Interviewer: This site offers a largely greasy surface, formed by helices and the edge of a sheet, with arginines along its border. A binder has to cover the hydrocarbon while accommodating those charges. The target is subunit F of a V-type ATP synthase from unclassified Candidatus Aminicenantes, possibly just one domain of it.

The target sequence is MREAKIAVISPEKSAYFFRLLGFKVFCPQNQSEVREKLRTLEEEKVVVCLLHQSFLSETKDIIEELRSKTFPIILLFSSYQDALDALREWVVETTLKITGSHELISKRQKNEST

The starting design, a 67-residue minibinder, is MSEVEYQALQILENVKKSPLFSKEDLDELESIVEELVENEDDEEKSMKKFFELAALIISIIKEKKSQ

Predicted complex (target, then binder):
Amino acid sequence: MREAKIAVISPEKSAYFFRLLGFKVFCPQNQSEVREKLRTLEEEKVVVCLLHQSFLSETKDIIEELRSKTFPIILLFSSYQDALDALREWVVETTLKITGSHELISKRQKNEST
Amino acid sequence: MSEVEYQALQILENVKKSPLFSKEDLDELESIVEELVENEDDEEKSMKKFFELAALIISIIKEKKSQ
Repeated sequence: MREAKIAVISPEKSAYFFRLLGFKVFCPQNQSEVREKLRTLEEEKVVVCLLHQSFLSETKDIIEELRSKTFPIILLFSSYQDALDALREWVVETTLKITGSHELISKRQKNEST
Repeated sequence: MSEVEYQALQILENVKKSPLFSKEDLDELESIVEELVENEDDEEKSMKKFFELAALIISIIKEKKSQ
């Protein structure tokens, strides 16, 4: 029931670093493999996918389709550290939005103004 | 306190305010946060626990909103 995963799709095997954080790592060898993997994320219980931006031009149609479903969340990255920082910040922001915390949303908007 | 720990505690407080999360959901999330705090000196392990927390929260939200 609670088998939720974070996946990483990267052209370089250096991405196996992400396995230390419990992520599923895929290093596809061609664009067909990327597209196929993206279509199986829901079946694999993936809730967030970190996708290296080099794959964007060949997967834009699939990404737009996935965005209409809200989940899984597709986050693009170019460096591993920026990806981790962006994901952490995205999780904080999204838990505020999705949980429907009206009072916290008001405070968040205030902080963004300052 | 590490930034990861601070953020995990903030997330837990925000989640507790939402009616989406059952008592059982909150117990699971609190357990993960407890482990994160216990391992604050091990950055890789605490960060791993943070992303376990994140994935579980997202899964719960997805499940509840689809009903």

How do the two meet?

Designer: All the structures and binding outcomes here come from computation, not measurement. The binder has three helices. The third lies across the site, from target Leu20 and Leu21 to Phe71 and Ile98. The first runs beside target Arg88 and Val92, and the second approaches target Arg2. Each variant is compared with the reference, the best design up to that point.

Interviewer: What does Ile61 to Ala do in the binder's third helix?

Designer: It is predicted to be severely damaging. Ile61 rests against target Ile98, and with alanine there is no reliable model of the complex. A methyl group probably cannot fill the space that isoleucine occupies.

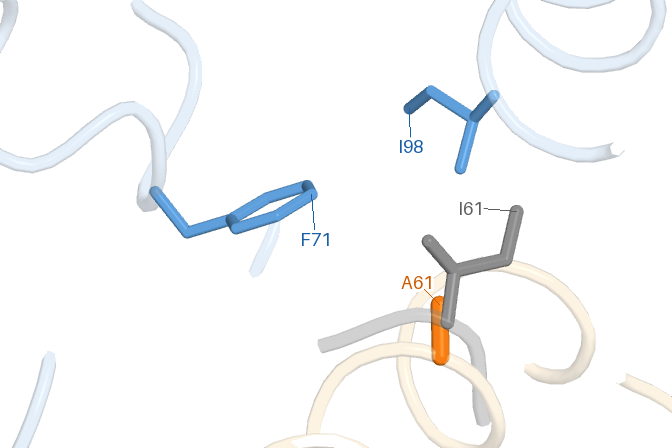
Ile61 to Ala, overlaid on the reference pose near target Phe71 and Ile98, with the old side chain gray, the new one orange and target residues blue. Each close-up shows one of several predicted models, with close polar atoms joined by dashes; the text counts only contacts that most of the models share.

Interviewer: And Glu44 to Leu together with Ala55 to Leu, in the same helix?

Designer: That variant is predicted to bind more tightly and becomes the reference. Glu44 touches target Leu20, whereas leucine reaches Leu21 too. Leu55 keeps alanine's contacts with target Ala4 and Ile6 and adds Lys5. Nearby, binder Met47 takes up contact with target Leu84, while binder Phe51 trades Leu21 and Leu84 for Val91. Both substitutions plausibly cover more nonpolar surface, but neither can be credited alone.

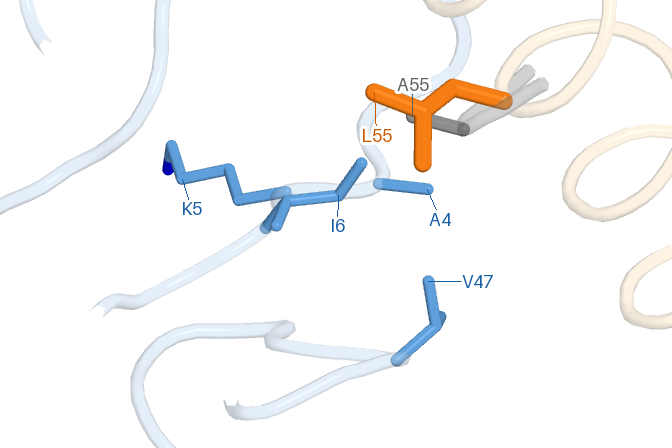
Ala55 to Leu beside target Ala4, Lys5, Ile6 and Val47.

Interviewer: What about Lys62 to Arg, late in the third helix?

Designer: It is predicted to be tolerated, with no real change, so the reference stays. Arginine keeps lysine's contact with target Phe71 and adds Val47, while binder Phe21 loses target Thr99. One long, positive side chain seems about as good as the other.

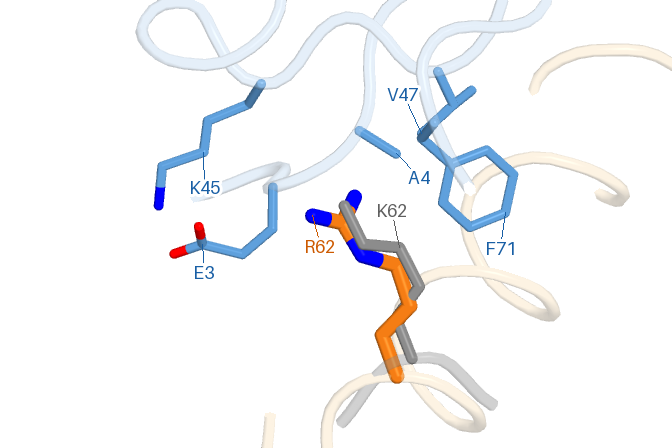
Lys62 to Arg with target Lys45, Val47 and Phe71.

Interviewer: How does Glu28 to Ser fare in the second helix?

Designer: Predicted binding is essentially unchanged, and Glu28 is kept. Glutamate forms a salt bridge with target Arg2, while serine makes no lasting contact. That bridge appears dispensable, perhaps because water competes for it and binder Glu63 can also pair with Arg2.

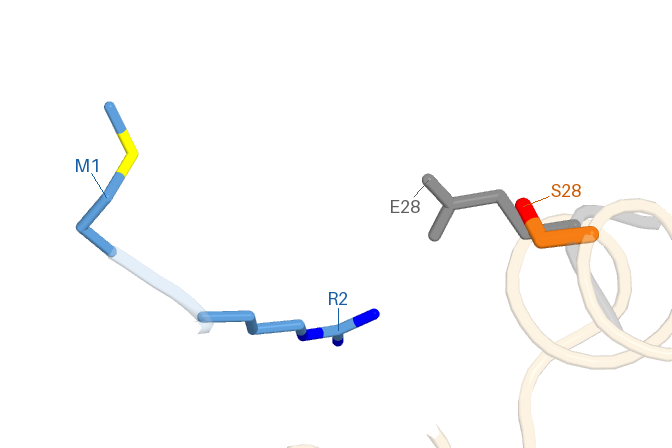
Glu28 to Ser near target Met1 and Arg2.

Interviewer: Take Gln7 to Tyr in the first helix, with Phe50 to Gln in the third.

Designer: The pair is predicted to be highly damaging. In the reference, Gln7 hydrogen-bonds to target Arg88 and touches Val92, and Phe50 lies against target Arg88 and Val91. The variant has no dependable placement. Crowding by tyrosine or loss of the phenyl ring could each be responsible.

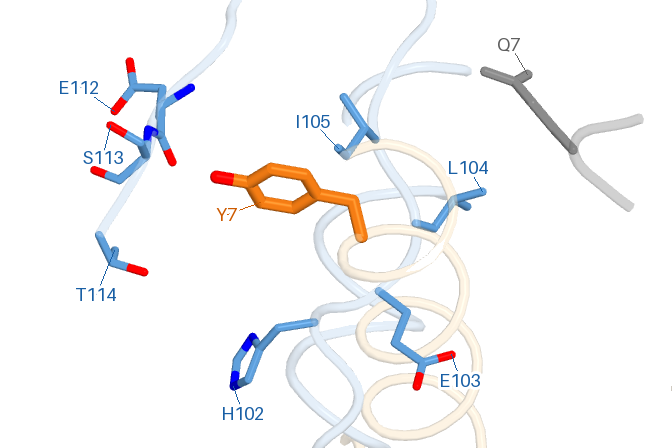
Gln7 to Tyr, overlaid on the reference pose, with target residues including His102, Glu103, Leu104 and Ile105.

Interviewer: What happens with Ile57 to Met and Ser59 to Thr, both in the third helix?

Designer: Binding is predicted to be far weaker. Ile57 contacts target Thr95 and Ser59 contacts target Arg2, but the variant settles into no convincing complex. Methionine is more flexible than isoleucine, and threonine adds a branch close to the backbone. Either might spoil a close fit.

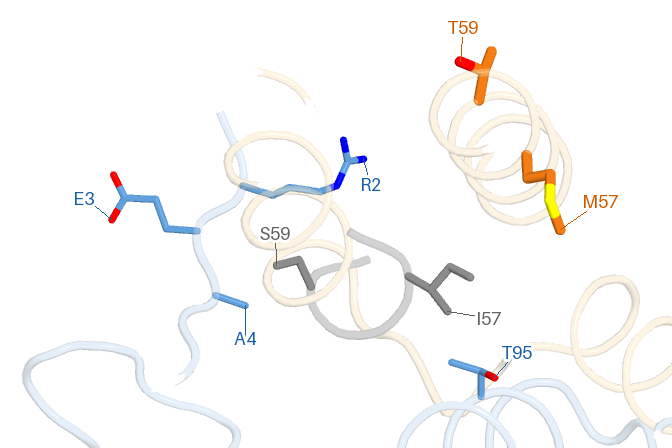
Ser59 to Thr and Ile57 to Met, overlaid on the reference pose by target Arg2, Glu3, Ala4 and Thr95.

Interviewer: And Phe21 to Ser, in the loop after the first helix?

Designer: This is predicted to be very damaging. Phe21 touches target Thr99, and with serine the binder's position becomes uncertain. Since the Arg62 variant loses that same contact without apparent cost, the ring may matter more for holding the binder's own helices together.

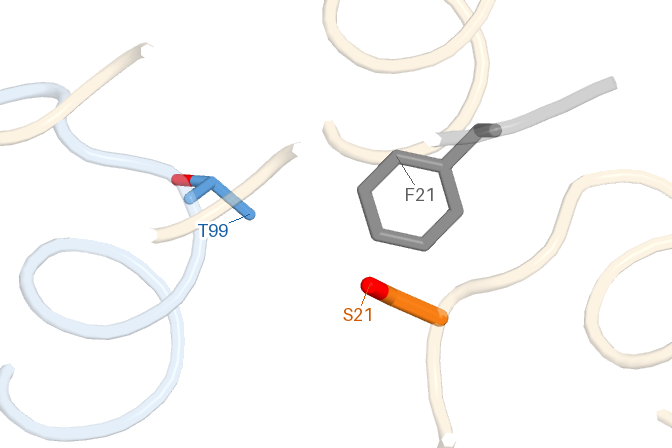
Phe21 to Ser, overlaid on the reference pose next to target Thr99.

Interviewer: Back at position 62, what does Lys62 to Leu give?

Designer: A variant predicted to bind more weakly, so lysine stays. Both side chains touch target Phe71, and the contacts don't explain the difference. The position may be exposed enough to prefer a charged tip.

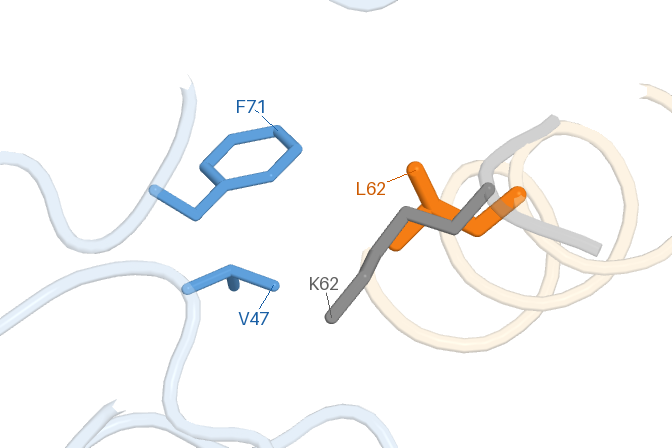
Lys62 to Leu beside target Val47 and Phe71.

Interviewer: What about Gln7 to Thr on its own?

Designer: It is predicted to bind much more weakly. Threonine loses the hydrogen bond and packing with target Arg88 and only grazes Val92. Binder Phe21 also slips off target Thr99. Glutamine's length seems to let it lie along the surface while delivering an amide to the arginine.

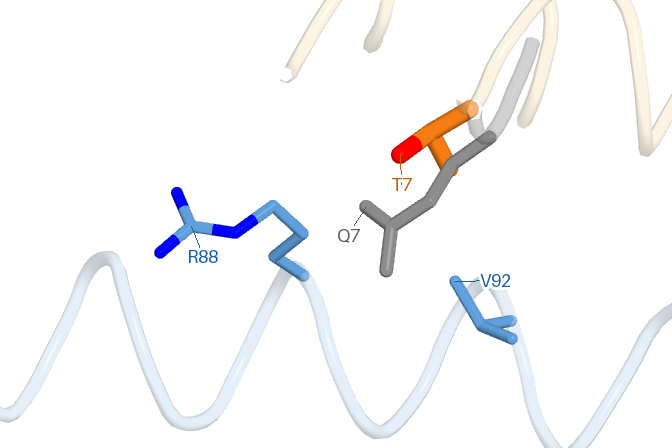
Gln7 to Thr with target Arg88 and Val92.

Interviewer: How about Ala54 to Gly, in the middle of the third helix?

Designer: The substitution is predicted to be advantageous, and this is the new reference. Alanine presses against target Val91, whereas glycine only brushes Val91 and Thr95. Binder Phe51 gains target Leu84 and Arg88 while giving up Ile6. Glycine usually destabilizes a helix, but here removing the methyl may let the helix seat itself better.

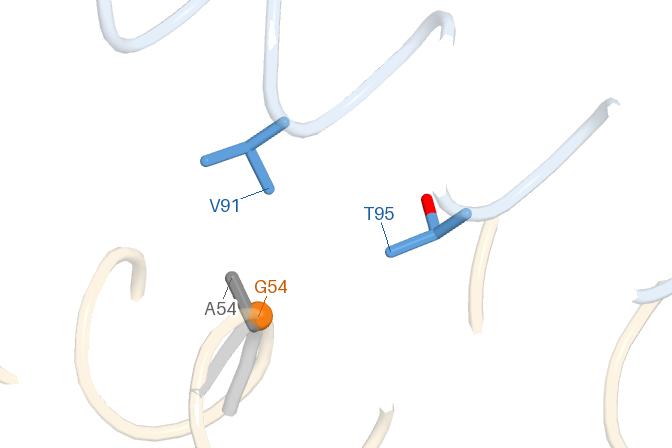
Ala54 to Gly opposite target Val91 and Thr95.

Interviewer: What comes of Gln10 to Ala in the first helix, plus Glu63 to Arg in the third?

Designer: Together they are predicted to be damaging and are not kept. Gln10 has no persistent partner, while alanine meets target Leu104, and binder Asn14 gains a hydrogen bond to target Ser101. However, Glu63's salt bridge with target Arg2 disappears, and arginine merely skims Met1. Charge repulsion is a plausible cause, though the effects are not separated.

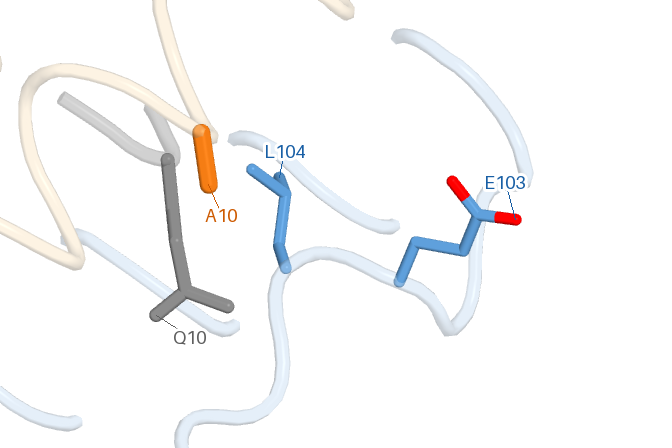
Gln10 to Ala near target Glu103 and Leu104.

Interviewer: And Ser59 to Ile with Ile60 to Val, neighbors in the third helix?

Designer: The prediction is weaker binding, so the reference stands. Ile59 keeps serine's contact with target Arg2 and adds Val47 and Phe71. Position 60 exchanges a faint touch on target Arg2 for one on Met1, and binder Leu55 moves from target Lys5 to Val47. Extra bulk may displace the helix, but either substitution could be at fault.

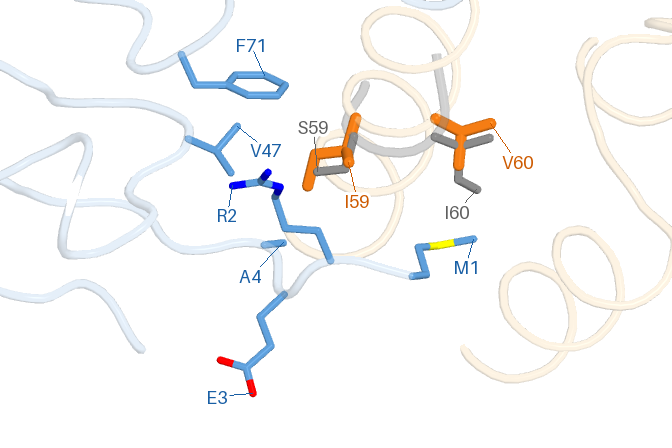
Ser59 to Ile and Ile60 to Val, with the old binder overlaid on the new pose, near target Met1, Arg2, Val47 and Phe71.

Interviewer: Consider Ser18 to Leu in the loop, with Lys48 to Arg in the third helix.

Designer: That combination is predicted to be strongly damaging. Ser18 lightly touches target Thr99 and Lys48 lies along target Leu21, but the variant yields no trustworthy arrangement. Leucine might disturb the loop, or arginine's broad tip might fit poorly. The contacts cannot say which.

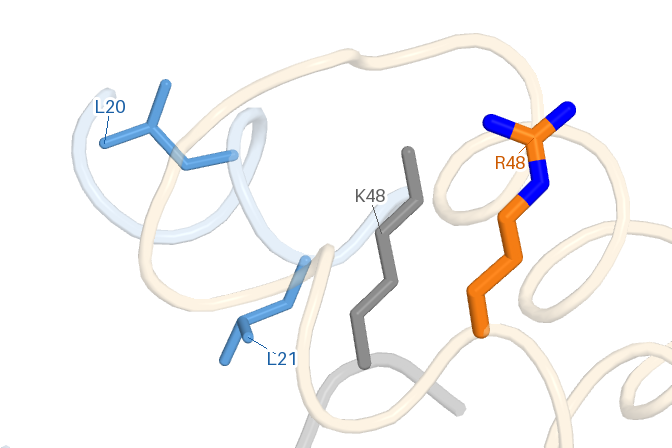
Lys48 to Arg, overlaid on the reference pose by target Leu20 and Leu21.

Interviewer: What does Leu55 to Ile do?

Designer: Far weaker binding is predicted. Isoleucine keeps target Ala4 and Ile6, loses Lys5, and meets Val47 and Trp90. The two side chains are isomers, so shape is the likely issue. Isoleucine branches next to the backbone, unlike leucine or the original alanine, and may sit awkwardly against the target's strand.

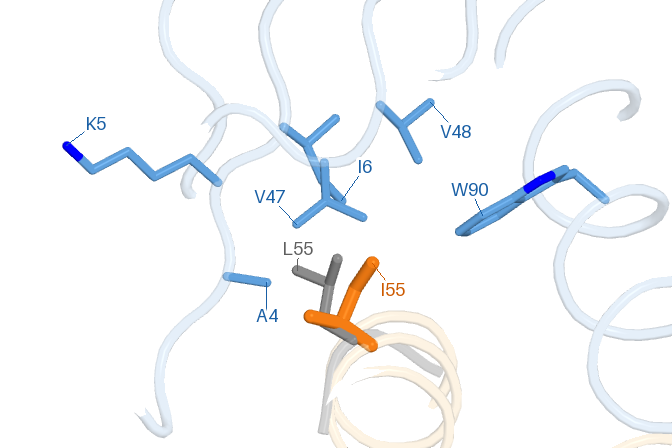
Leu55 to Ile among target Ala4, Lys5, Ile6, Val47 and Trp90.

Interviewer: And Ile11 to Tyr, in the first helix?

Designer: It is predicted to be deeply damaging. Ile11 sits against target Val92, and with tyrosine no credible binding pose emerges. A large ring with a hydroxyl probably does not fit between these helices.

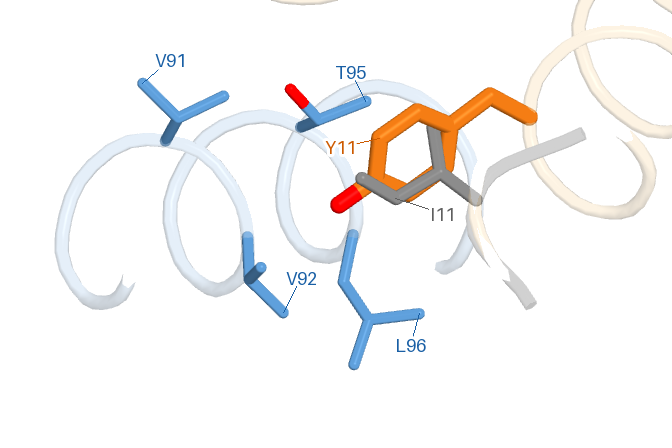
Ile11 to Tyr, overlaid on the reference pose by target Val91, Val92, Thr95 and Leu96.

Interviewer: How does Lys62 to Glu compare?

Designer: It is predicted to bind more tightly and becomes the reference. Glutamate touches target Phe71 just as lysine does, so the contacts offer no explanation. With arginine neutral in effect and leucine damaging in the predictions, the position may prefer a charge, ideally negative. Target Lys45 nearby could contribute, although no salt bridge appears.

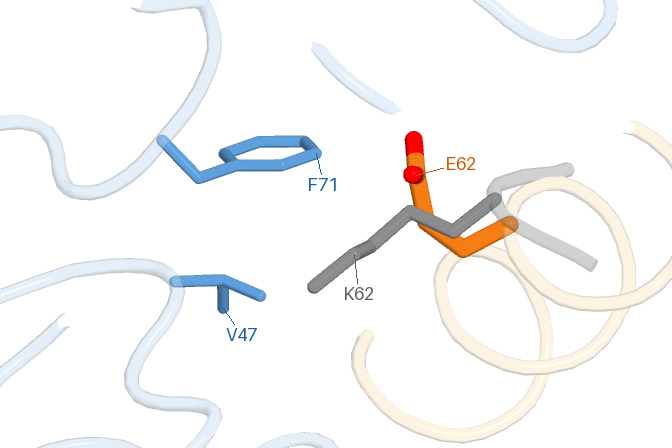
Lys62 to Glu beside target Val47 and Phe71.

Interviewer: What about Ile58 to Val, in the third helix?

Designer: That is predicted to be tolerated, without gain, so isoleucine remains. Valine holds on to target Phe71 and Trp90 but loses Thr94 and Ile98. Binder Asn14 also loses target Leu104, and binder Phe51 loses Val91. The aromatic contacts may be the ones that matter most here.

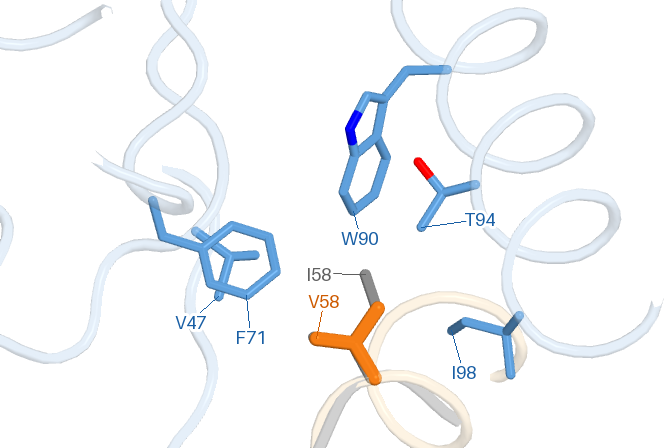
Ile58 to Val among target Val47, Phe71, Trp90, Thr94 and Ile98.

Interviewer: And Ser22 to Thr, in the loop?

Designer: It makes no appreciable predicted difference, and serine stays. Neither residue has a stable contact with the target, and both offer the loop a small side chain with a hydroxyl.

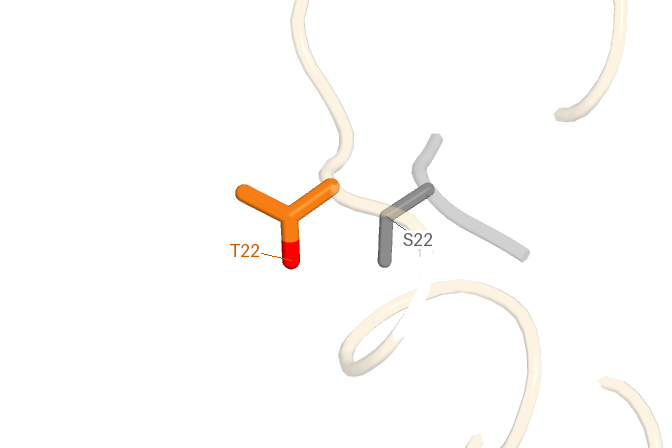
Ser22 to Thr, with no target residue close enough to draw.

Interviewer: What does Leu56 to Met do in the third helix?

Designer: It is predicted to be tolerated, leaving the reference as it is. Leucine lies against target Arg2, which methionine hardly reaches, and binder Asn14 loses target Leu104. These peripheral contacts seem to contribute little.

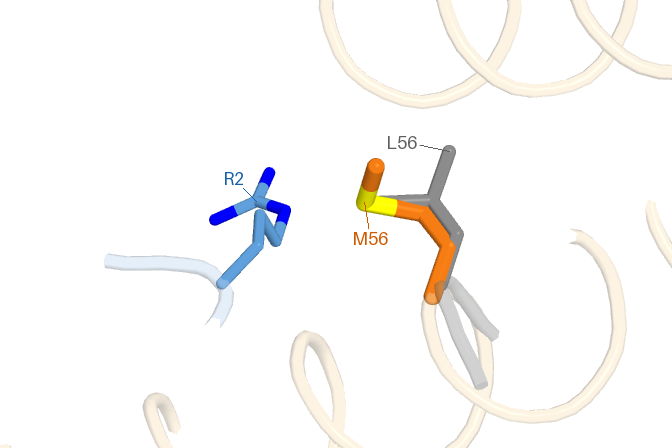
Leu56 to Met next to target Arg2.

Interviewer: Which design comes out best overall?

Designer: The one carrying Glu44 to Leu, Ala54 to Gly, Ala55 to Leu and Lys62 to Glu. It is predicted to bind far more tightly than the start, with a confidently modelled interface.

Its sequence is MSEVEYQALQILENVKKSPLFSKEDLDELESIVEELVENEDDELKSMKKFFELGLLIISIIEEKKSQ

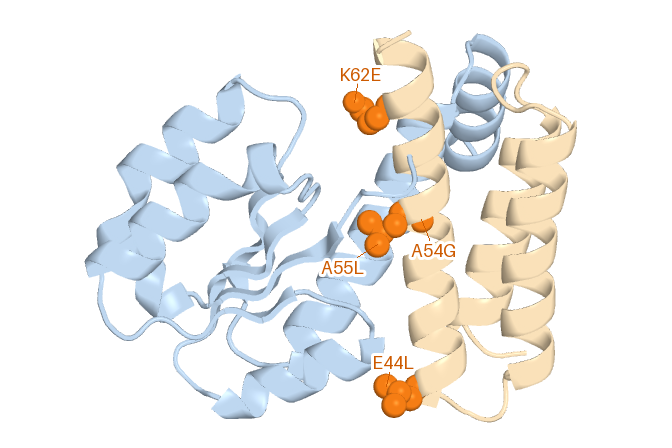
The whole final complex, with the target pale blue, the binder pale orange and side chains that differ from the start as orange spheres.

Interviewer: So what does this target want from a binder?

Designer: The predictions favor a helix with a closely fitted nonpolar face. Binder Leu44 and Met47 cover the area around target Leu21, Phe51 sits among Ile6, Phe23, Leu84 and Leu87, and Leu55 meets the strand at Ile6. Position 58 takes isoleucine or valine against target Phe71 and Trp90, and Ile61 covers Ile98. Glycine is favored at 54, facing target Val91, and glutamate at 62.

Outside that helix, they favor Gln7 reaching target Arg88, a compact aliphatic residue like Ile11 against Val92, and Phe21 in the loop. Binder positions 22, 28 and 56 show some latitude.

They argue against small replacements at 7, 21 or 61, tyrosine at 11, isoleucine at 55 and leucine at 62. Binder Ser18, Lys48, Phe50, Ile57, Ser59, Ile60 and Glu63 are best left alone too, though that evidence comes only from paired substitutions. Throughout, side-chain shape appears to matter more than simply adding contacts.